The target is coenzyme PQQ synthesis protein D from Micromonosporaceae, or possibly one domain of it: MRVRLEQGIVARVTRNGQLELISERSGLRYRFGATAAAMWIALQQQGGSLEQAAGVLAWQWSADPVATRRDFDVWLEDMLRAGLVRVE

The starting binder is a nanobody, numbered sequentially rather than by an antibody scheme: QVQLVETGGGLVQPGGSLKLSCAASGSISSRYIMGWYRQAPGKQRELVATMISDDGTASEDSVKGRFTISRDNAKNTVYLQMNSLKPEDTAVYYCNAALSLRSPEQYWGQGTQVTVSS

The site includes a target strand from Gly27 to Phe32, the loop residue Gly33, helical residues Ala34 to Ala36, and a helical surface bearing Trp75, Asp78, Met79, Arg81 and Ala82. The binder's CDR2 loop pairs with the strand through backbone hydrogen bonds, while CDR1 and CDR3 meet target Arg81. Every structure and outcome here is a computer prediction, with nothing measured at the bench.

Q: Up, down or flat: how does G56I affect predicted binding?

A: Up, by a large margin. The binder's Gly56, in CDR2, only grazes target Arg31 and Phe32, whereas isoleucine packs against Phe32 and Ala36. The neighbouring Asp55 gains hydrogen bonds to the backbone of target Gly33 and Ala36, although binder Ile52 loses contact with Phe32 and Ser53 eases off target Asp78. The new side chain probably fills a hydrophobic space and steadies the loop. This variant becomes the running best.

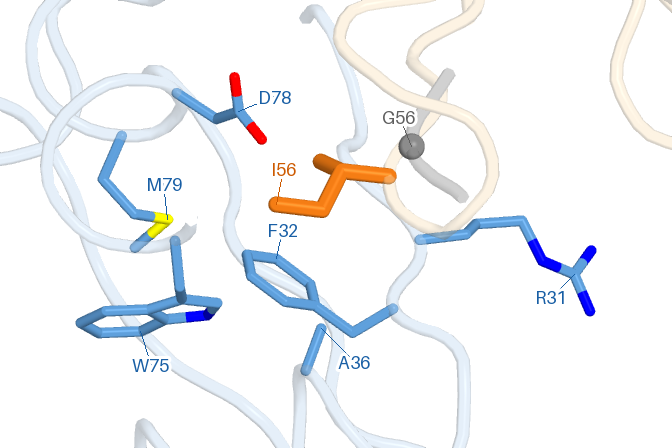
G56I beside target Phe32, Ala36 and Met79, with the old residue in gray, the new one in orange and the target in blue. Here and below, any dashes link polar atoms that lie close in one sampled model; the discussion ignores those that don't recur across predictions.

Q: Is the variant with S53E, S100R and L101N a predicted improvement over the running best?

A: No, it's a long step backward, with no reliable bound structure. The binder's Ser53 lay near target Asp78, Ser100 rested on Arg81, and Leu101 packed against Ala82. Glutamate near an aspartate and arginine near an arginine could both be repelled, while asparagine gives up a hydrophobic contact. This round cannot separate those possibilities.

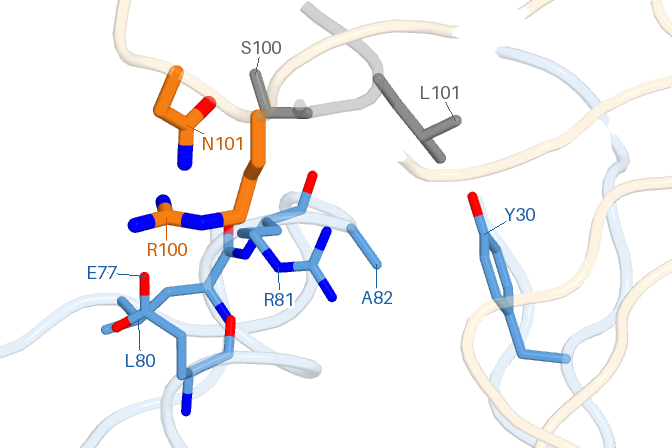
L101N and S100R, laid onto the earlier pose near target Tyr30, Arg81 and Ala82.

Q: Evaluate I56A: is the predicted binder better, worse or equivalent?

A: Much worse, and the binder can no longer be placed with confidence. Alanine's lone methyl group is probably too small to reproduce isoleucine's packing against target Phe32 and Ala36. Since only one residue changes, this is good evidence that the position needs hydrophobic bulk.

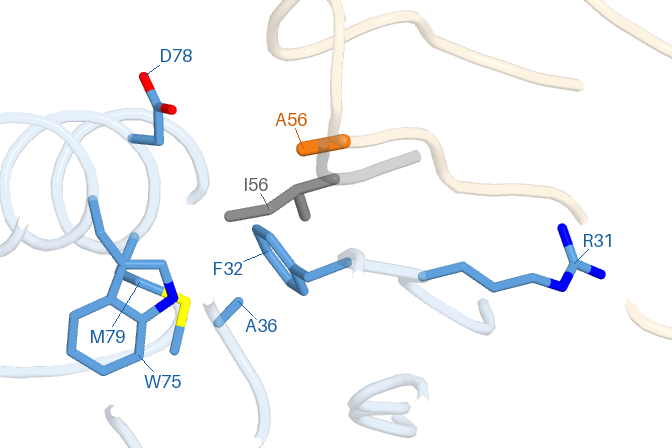
I56A near target Phe32, Ala36 and Met79.

Q: Do Y32I, I33V and S100H together send predicted binding up, down or leave it flat?

A: Flat. In CDR1, Tyr32 brushed target Arg81 and Ile33 packed against it, and neither replacement keeps a lasting contact. His100 leans on Arg81 as serine did. The binder's Arg31 loses its bond to Arg81, Ile52 slips off Asp78, and Asp55 trades a hydrogen bond to target Gly33 for one to Thr35. These CDR1 contacts seem dispensable, at least in this combination, and the running best stays.

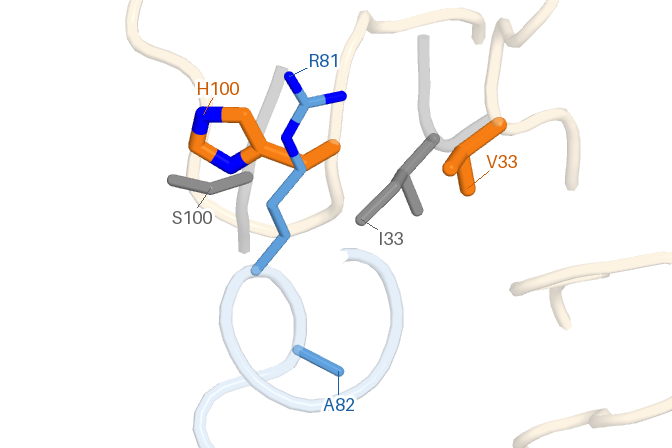
S100H and I33V beside target Arg81 and Ala82.

Q: Is R31Y expected to improve on the running best?

A: No, it's on par. The binder's Arg31 bonds to target Arg81 through its backbone. Tyrosine keeps that bond, packs against Glu77 and Arg81, and hydrogen-bonds to Glu77. Elsewhere, Asp55 gains a bond to target Thr35, while binder Lys64 comes near the like charge of target Arg31. The added contacts bring no net gain, and the replacement is dropped.

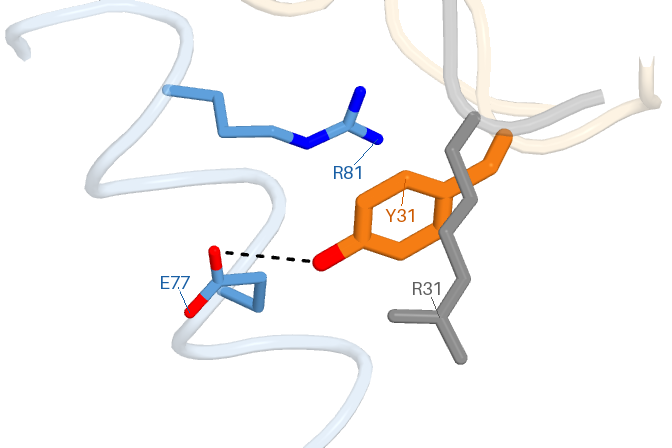
R31Y with target Glu77 and Arg81.

Q: Evaluate D55Y, S59G and L99F: better, worse or equivalent in the prediction?

A: Far worse. Binder positions 59 and 99 keep their backbone bonds to target Arg29 and Arg81, and Phe99 adds packing on Arg81. Tyr55, however, retains only its main-chain bond to Gly33, losing aspartate's packing and side-chain bonds at Gly33 and Ala36. Exposed backbone NH groups at the start of a helix suit a carboxylate, so this loss is a plausible cause, though glycine may also loosen the paired strand. New contacts from binder Ile56, Ser100 and Arg102 do not make up the difference.

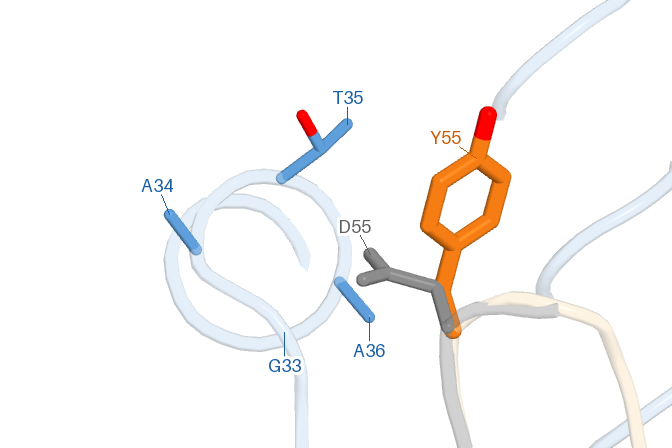
D55Y beside target Gly33, Ala34, Thr35 and Ala36.

Q: Up, down or flat: what does L99E do to predicted binding?

A: Flat. This CDR3 residue bonds to target Arg81 through its backbone, which glutamate does just as leucine did. No salt bridge appears despite the opposite charges, suggesting that the side chain contributes little. Leucine stays.

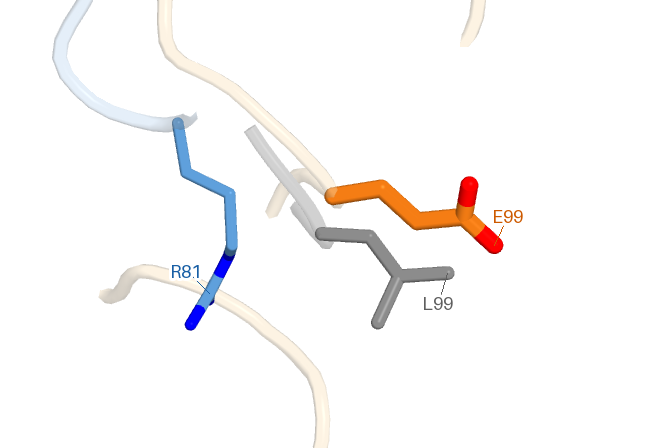
L99E near target Arg81.

Q: Does I52H improve on the running best in the model?

A: No, it's a step backward. The binder's Ile52 packs against target Asp78 and Ala82, while histidine touches Tyr30 and Ala82. Ile56 gains contact with target Met79, but Arg81 loses its packing with binder Ile33 and Ser100 and its backbone bond with Leu101. The flat, polar ring may fit poorly enough to shift the neighbouring loops.

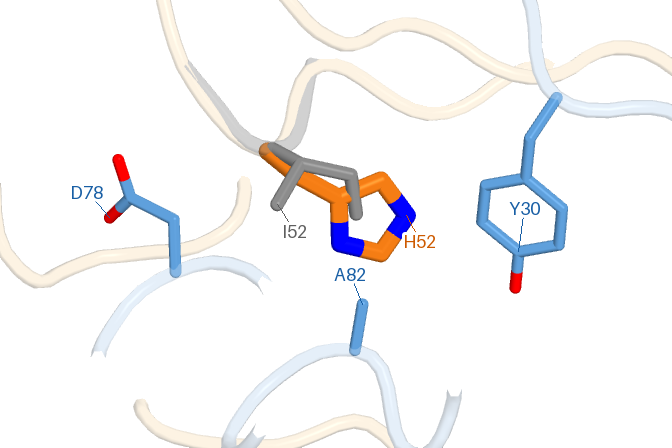
I52H among target Tyr30, Asp78 and Ala82.

Q: Evaluate L101V: a better, worse or equivalent predicted binder?

A: Equivalent. Valine preserves both the backbone bond to target Arg81 and the packing against Ala82. A smaller hydrophobic side chain appears sufficient at this CDR3 position, but offers no advantage, so Leu101 remains.

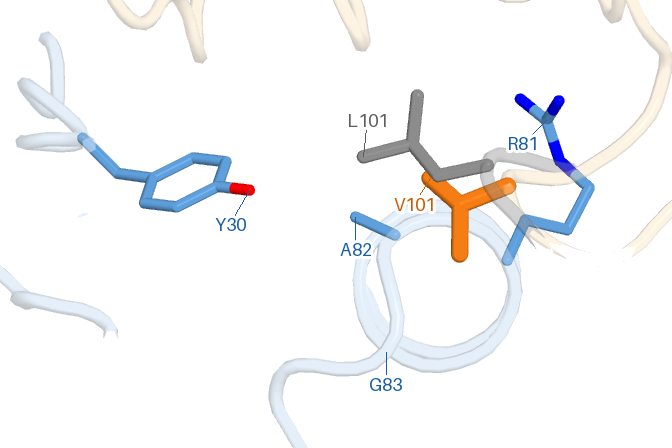
L101V beside target Tyr30, Arg81 and Ala82.

Q: With I33Y, S53H and I56L, is predicted binding up, down or flat?

A: Sharply down. Tyr33 exchanges packing on target Arg81 for a hydrogen bond to the Ala82 backbone, and His53 presses on Asp78, which serine only skimmed. Leu56 keeps Phe32 but misses Ala36. Binder Ile52 also loses Asp78 and Ala82, and Ser100 loses Arg81. The two new rings may crowd Ile52 away, or leucine may be the wrong shape, but no replacement can be blamed alone.

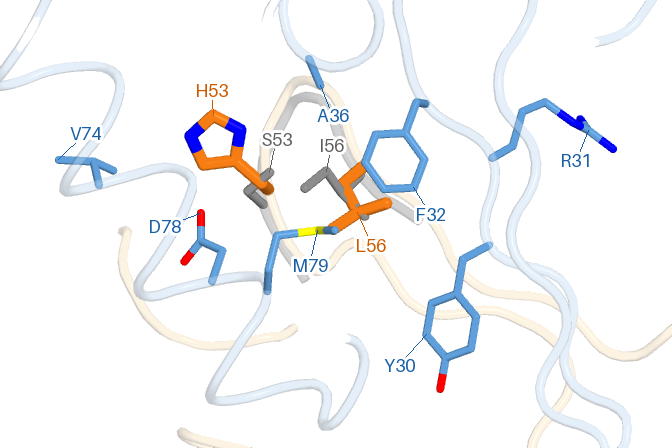
I56L and S53H near target Phe32, Ala36 and Asp78.

Q: Are I33T, I52G and A58L together predicted to beat the running best?

A: No, they are a large step backward, and no dependable complex emerges. The original residues packed against target Arg81, the Asp78 and Ala82 pair, and Tyr30, respectively. Glycine could leave a cavity at binder position 52, leucine could crowd Tyr30, and threonine offers less nonpolar surface, though these are only inferences.

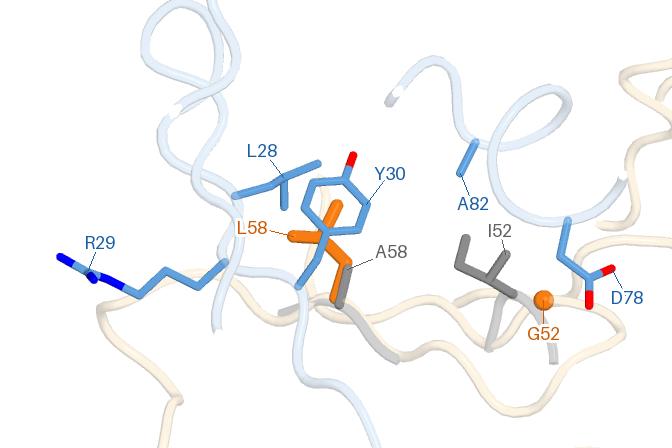
I52G and A58L, superimposed on the earlier pose by target Tyr30, Asp78 and Ala82.

Q: Evaluate S53N, I56V and S100H: is binding expected to be better, worse or equivalent?

A: Worse. Asn53 gains packing and a hydrogen bond with target Asp78, and His100 stays against Arg81. Val56 touches Tyr30, Phe32 and Met79 but no longer Ala36. Binder Asp55 and Leu101 pick up contacts, while Ser59 loses its backbone bond to target Arg29. Weaker strand pairing and a smaller residue at 56 may outweigh the gains.

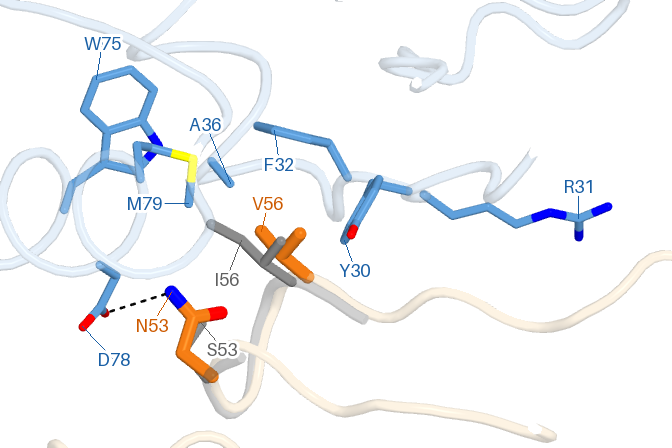
I56V and S53N with target Tyr30, Phe32, Asp78 and Met79.

Q: Up, down or flat: where do I33L, I52V and D55N take predicted binding?

A: Down. Leu33 still packs on target Arg81, and Val52 keeps Asp78 and Ala82 while adding Tyr30. Asn55 holds on to Gly33 but loses the hydrogen bond to the Ala36 backbone. Binder Ser53 settles against Asp78, and Leu99 loses its bond to Arg81. A neutral amide may suit the helix start less well than an acid, although the other replacements could contribute.

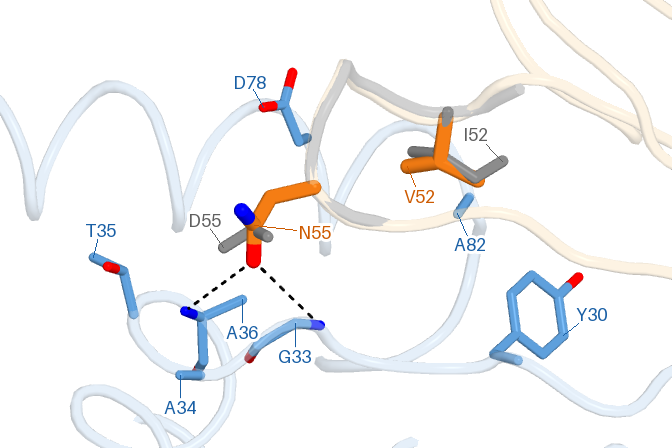
D55N and I52V near target Gly33, Ala36, Asp78 and Ala82.

Q: Is the variant with D55E, S100A and R102Y a predicted improvement?

A: Yes, an improvement. Glu55 gives up aspartate's side-chain bond to target Gly33, but keeps the main-chain one and bonds to the backbone of Thr35 and Ala36 and to the Thr35 side chain. The longer acid plausibly caps the helix better. Ala100 packs on Arg81 as serine did. Tyr102 lightly brushes target residues including Leu28 and Tyr30, where arginine had no stable contact, and binder Leu101 gains packing on Tyr30. The credit cannot be divided, and all three replacements enter the running best.

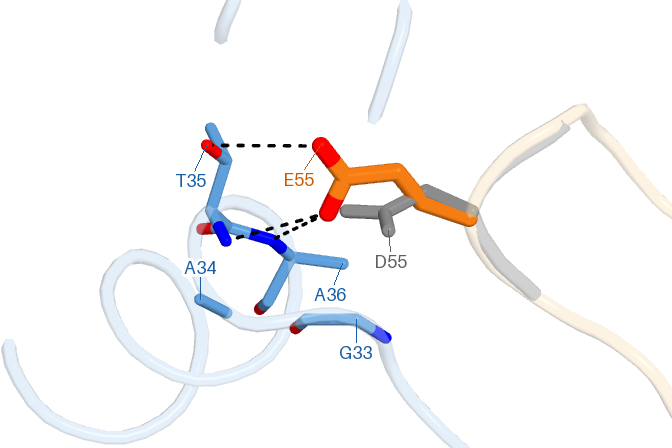
D55E beside target Gly33, Ala34, Thr35 and Ala36.

Q: Evaluate I33D, I52Y and L101V: better, worse or equivalent for predicted binding?

A: Much worse, with no trustworthy binding geometry. Binder Ile33 packed on target Arg81, Ile52 on Asp78 and Ala82, and Leu101 on Tyr30 and Ala82. Valine at 101 was tolerated in an earlier design, so suspicion falls more on the bulky tyrosine or the newly charged position 33.

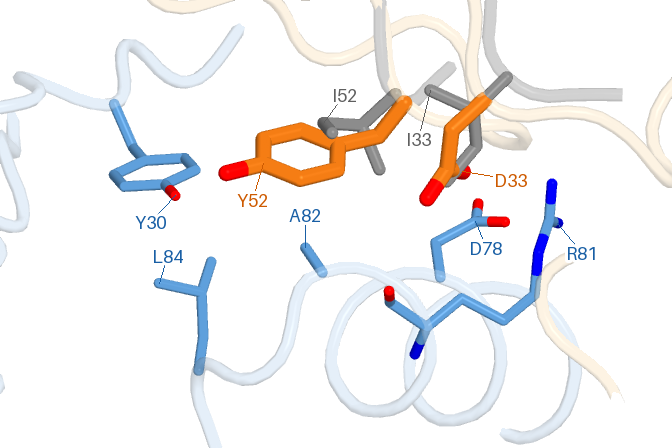
I52Y and I33D, overlaid on the earlier pose near target Asp78, Arg81 and Ala82.

Q: Do R31E, I52F and T57W leave predicted binding up, down or flat?

A: Far down, again without a convincing bound structure. The binder's Arg31 and Thr57 made backbone bonds to target Arg81 and Arg31, respectively, which other side chains could in principle preserve. Phenylalanine may overfill the space Ile52 occupied against Asp78 and Ala82, though the large tryptophan or the charge reversal could also be responsible.

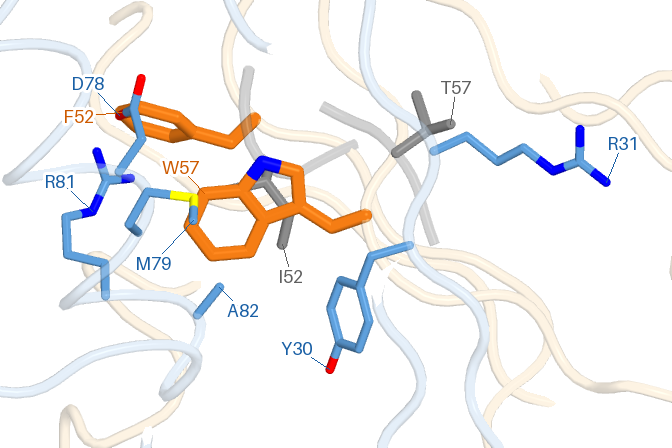
T57W and I52F, placed on the earlier pose by target Tyr30, Arg31, Asp78 and Ala82.

The best design overall carries G56I, D55E, S100A and R102Y, and is predicted to bind far better than the start, with a confidently modelled interface: QVQLVETGGGLVQPGGSLKLSCAASGSISSRYIMGWYRQAPGKQRELVATMISDEITASEDSVKGRFTISRDNAKNTVYLQMNSLKPEDTAVYYCNAALALYSPEQYWGQGTQVTVSS

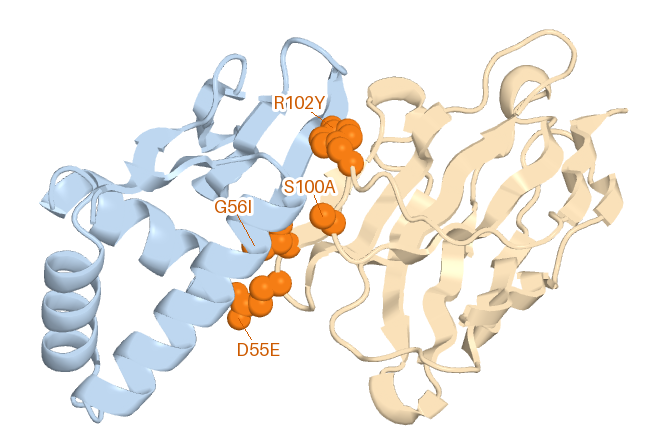
The final complex, with the target in pale blue, the binder in pale orange and the changed side chains as orange spheres.

For this target, the predictions favor an interface centred on CDR2. Binder position 56 wants a branched hydrophobic side chain, with isoleucine reaching target Phe32, Ala36 and Met79. Position 55 favors an acid that accepts hydrogen bonds around Thr35 and Ala36, with glutamate in the best design. Position 52 favors isoleucine against Asp78 and Ala82, since every variant replacing it fares worse, though only histidine is tested alone.

The preferred pose also keeps binder Thr57 and Ser59 paired with the target strand, Ala58 against Tyr30, and Asp61 in a salt bridge with Arg29. Around target Arg81, binder positions 31, 99 and 101 supply backbone bonds and tolerate some variation, with leucine or valine at 101 covering Ala82. The predictions argue against shrinking position 56, putting a ring at 52 or removing the charge at 55, and against assuming that extra contacts alone make a better binder.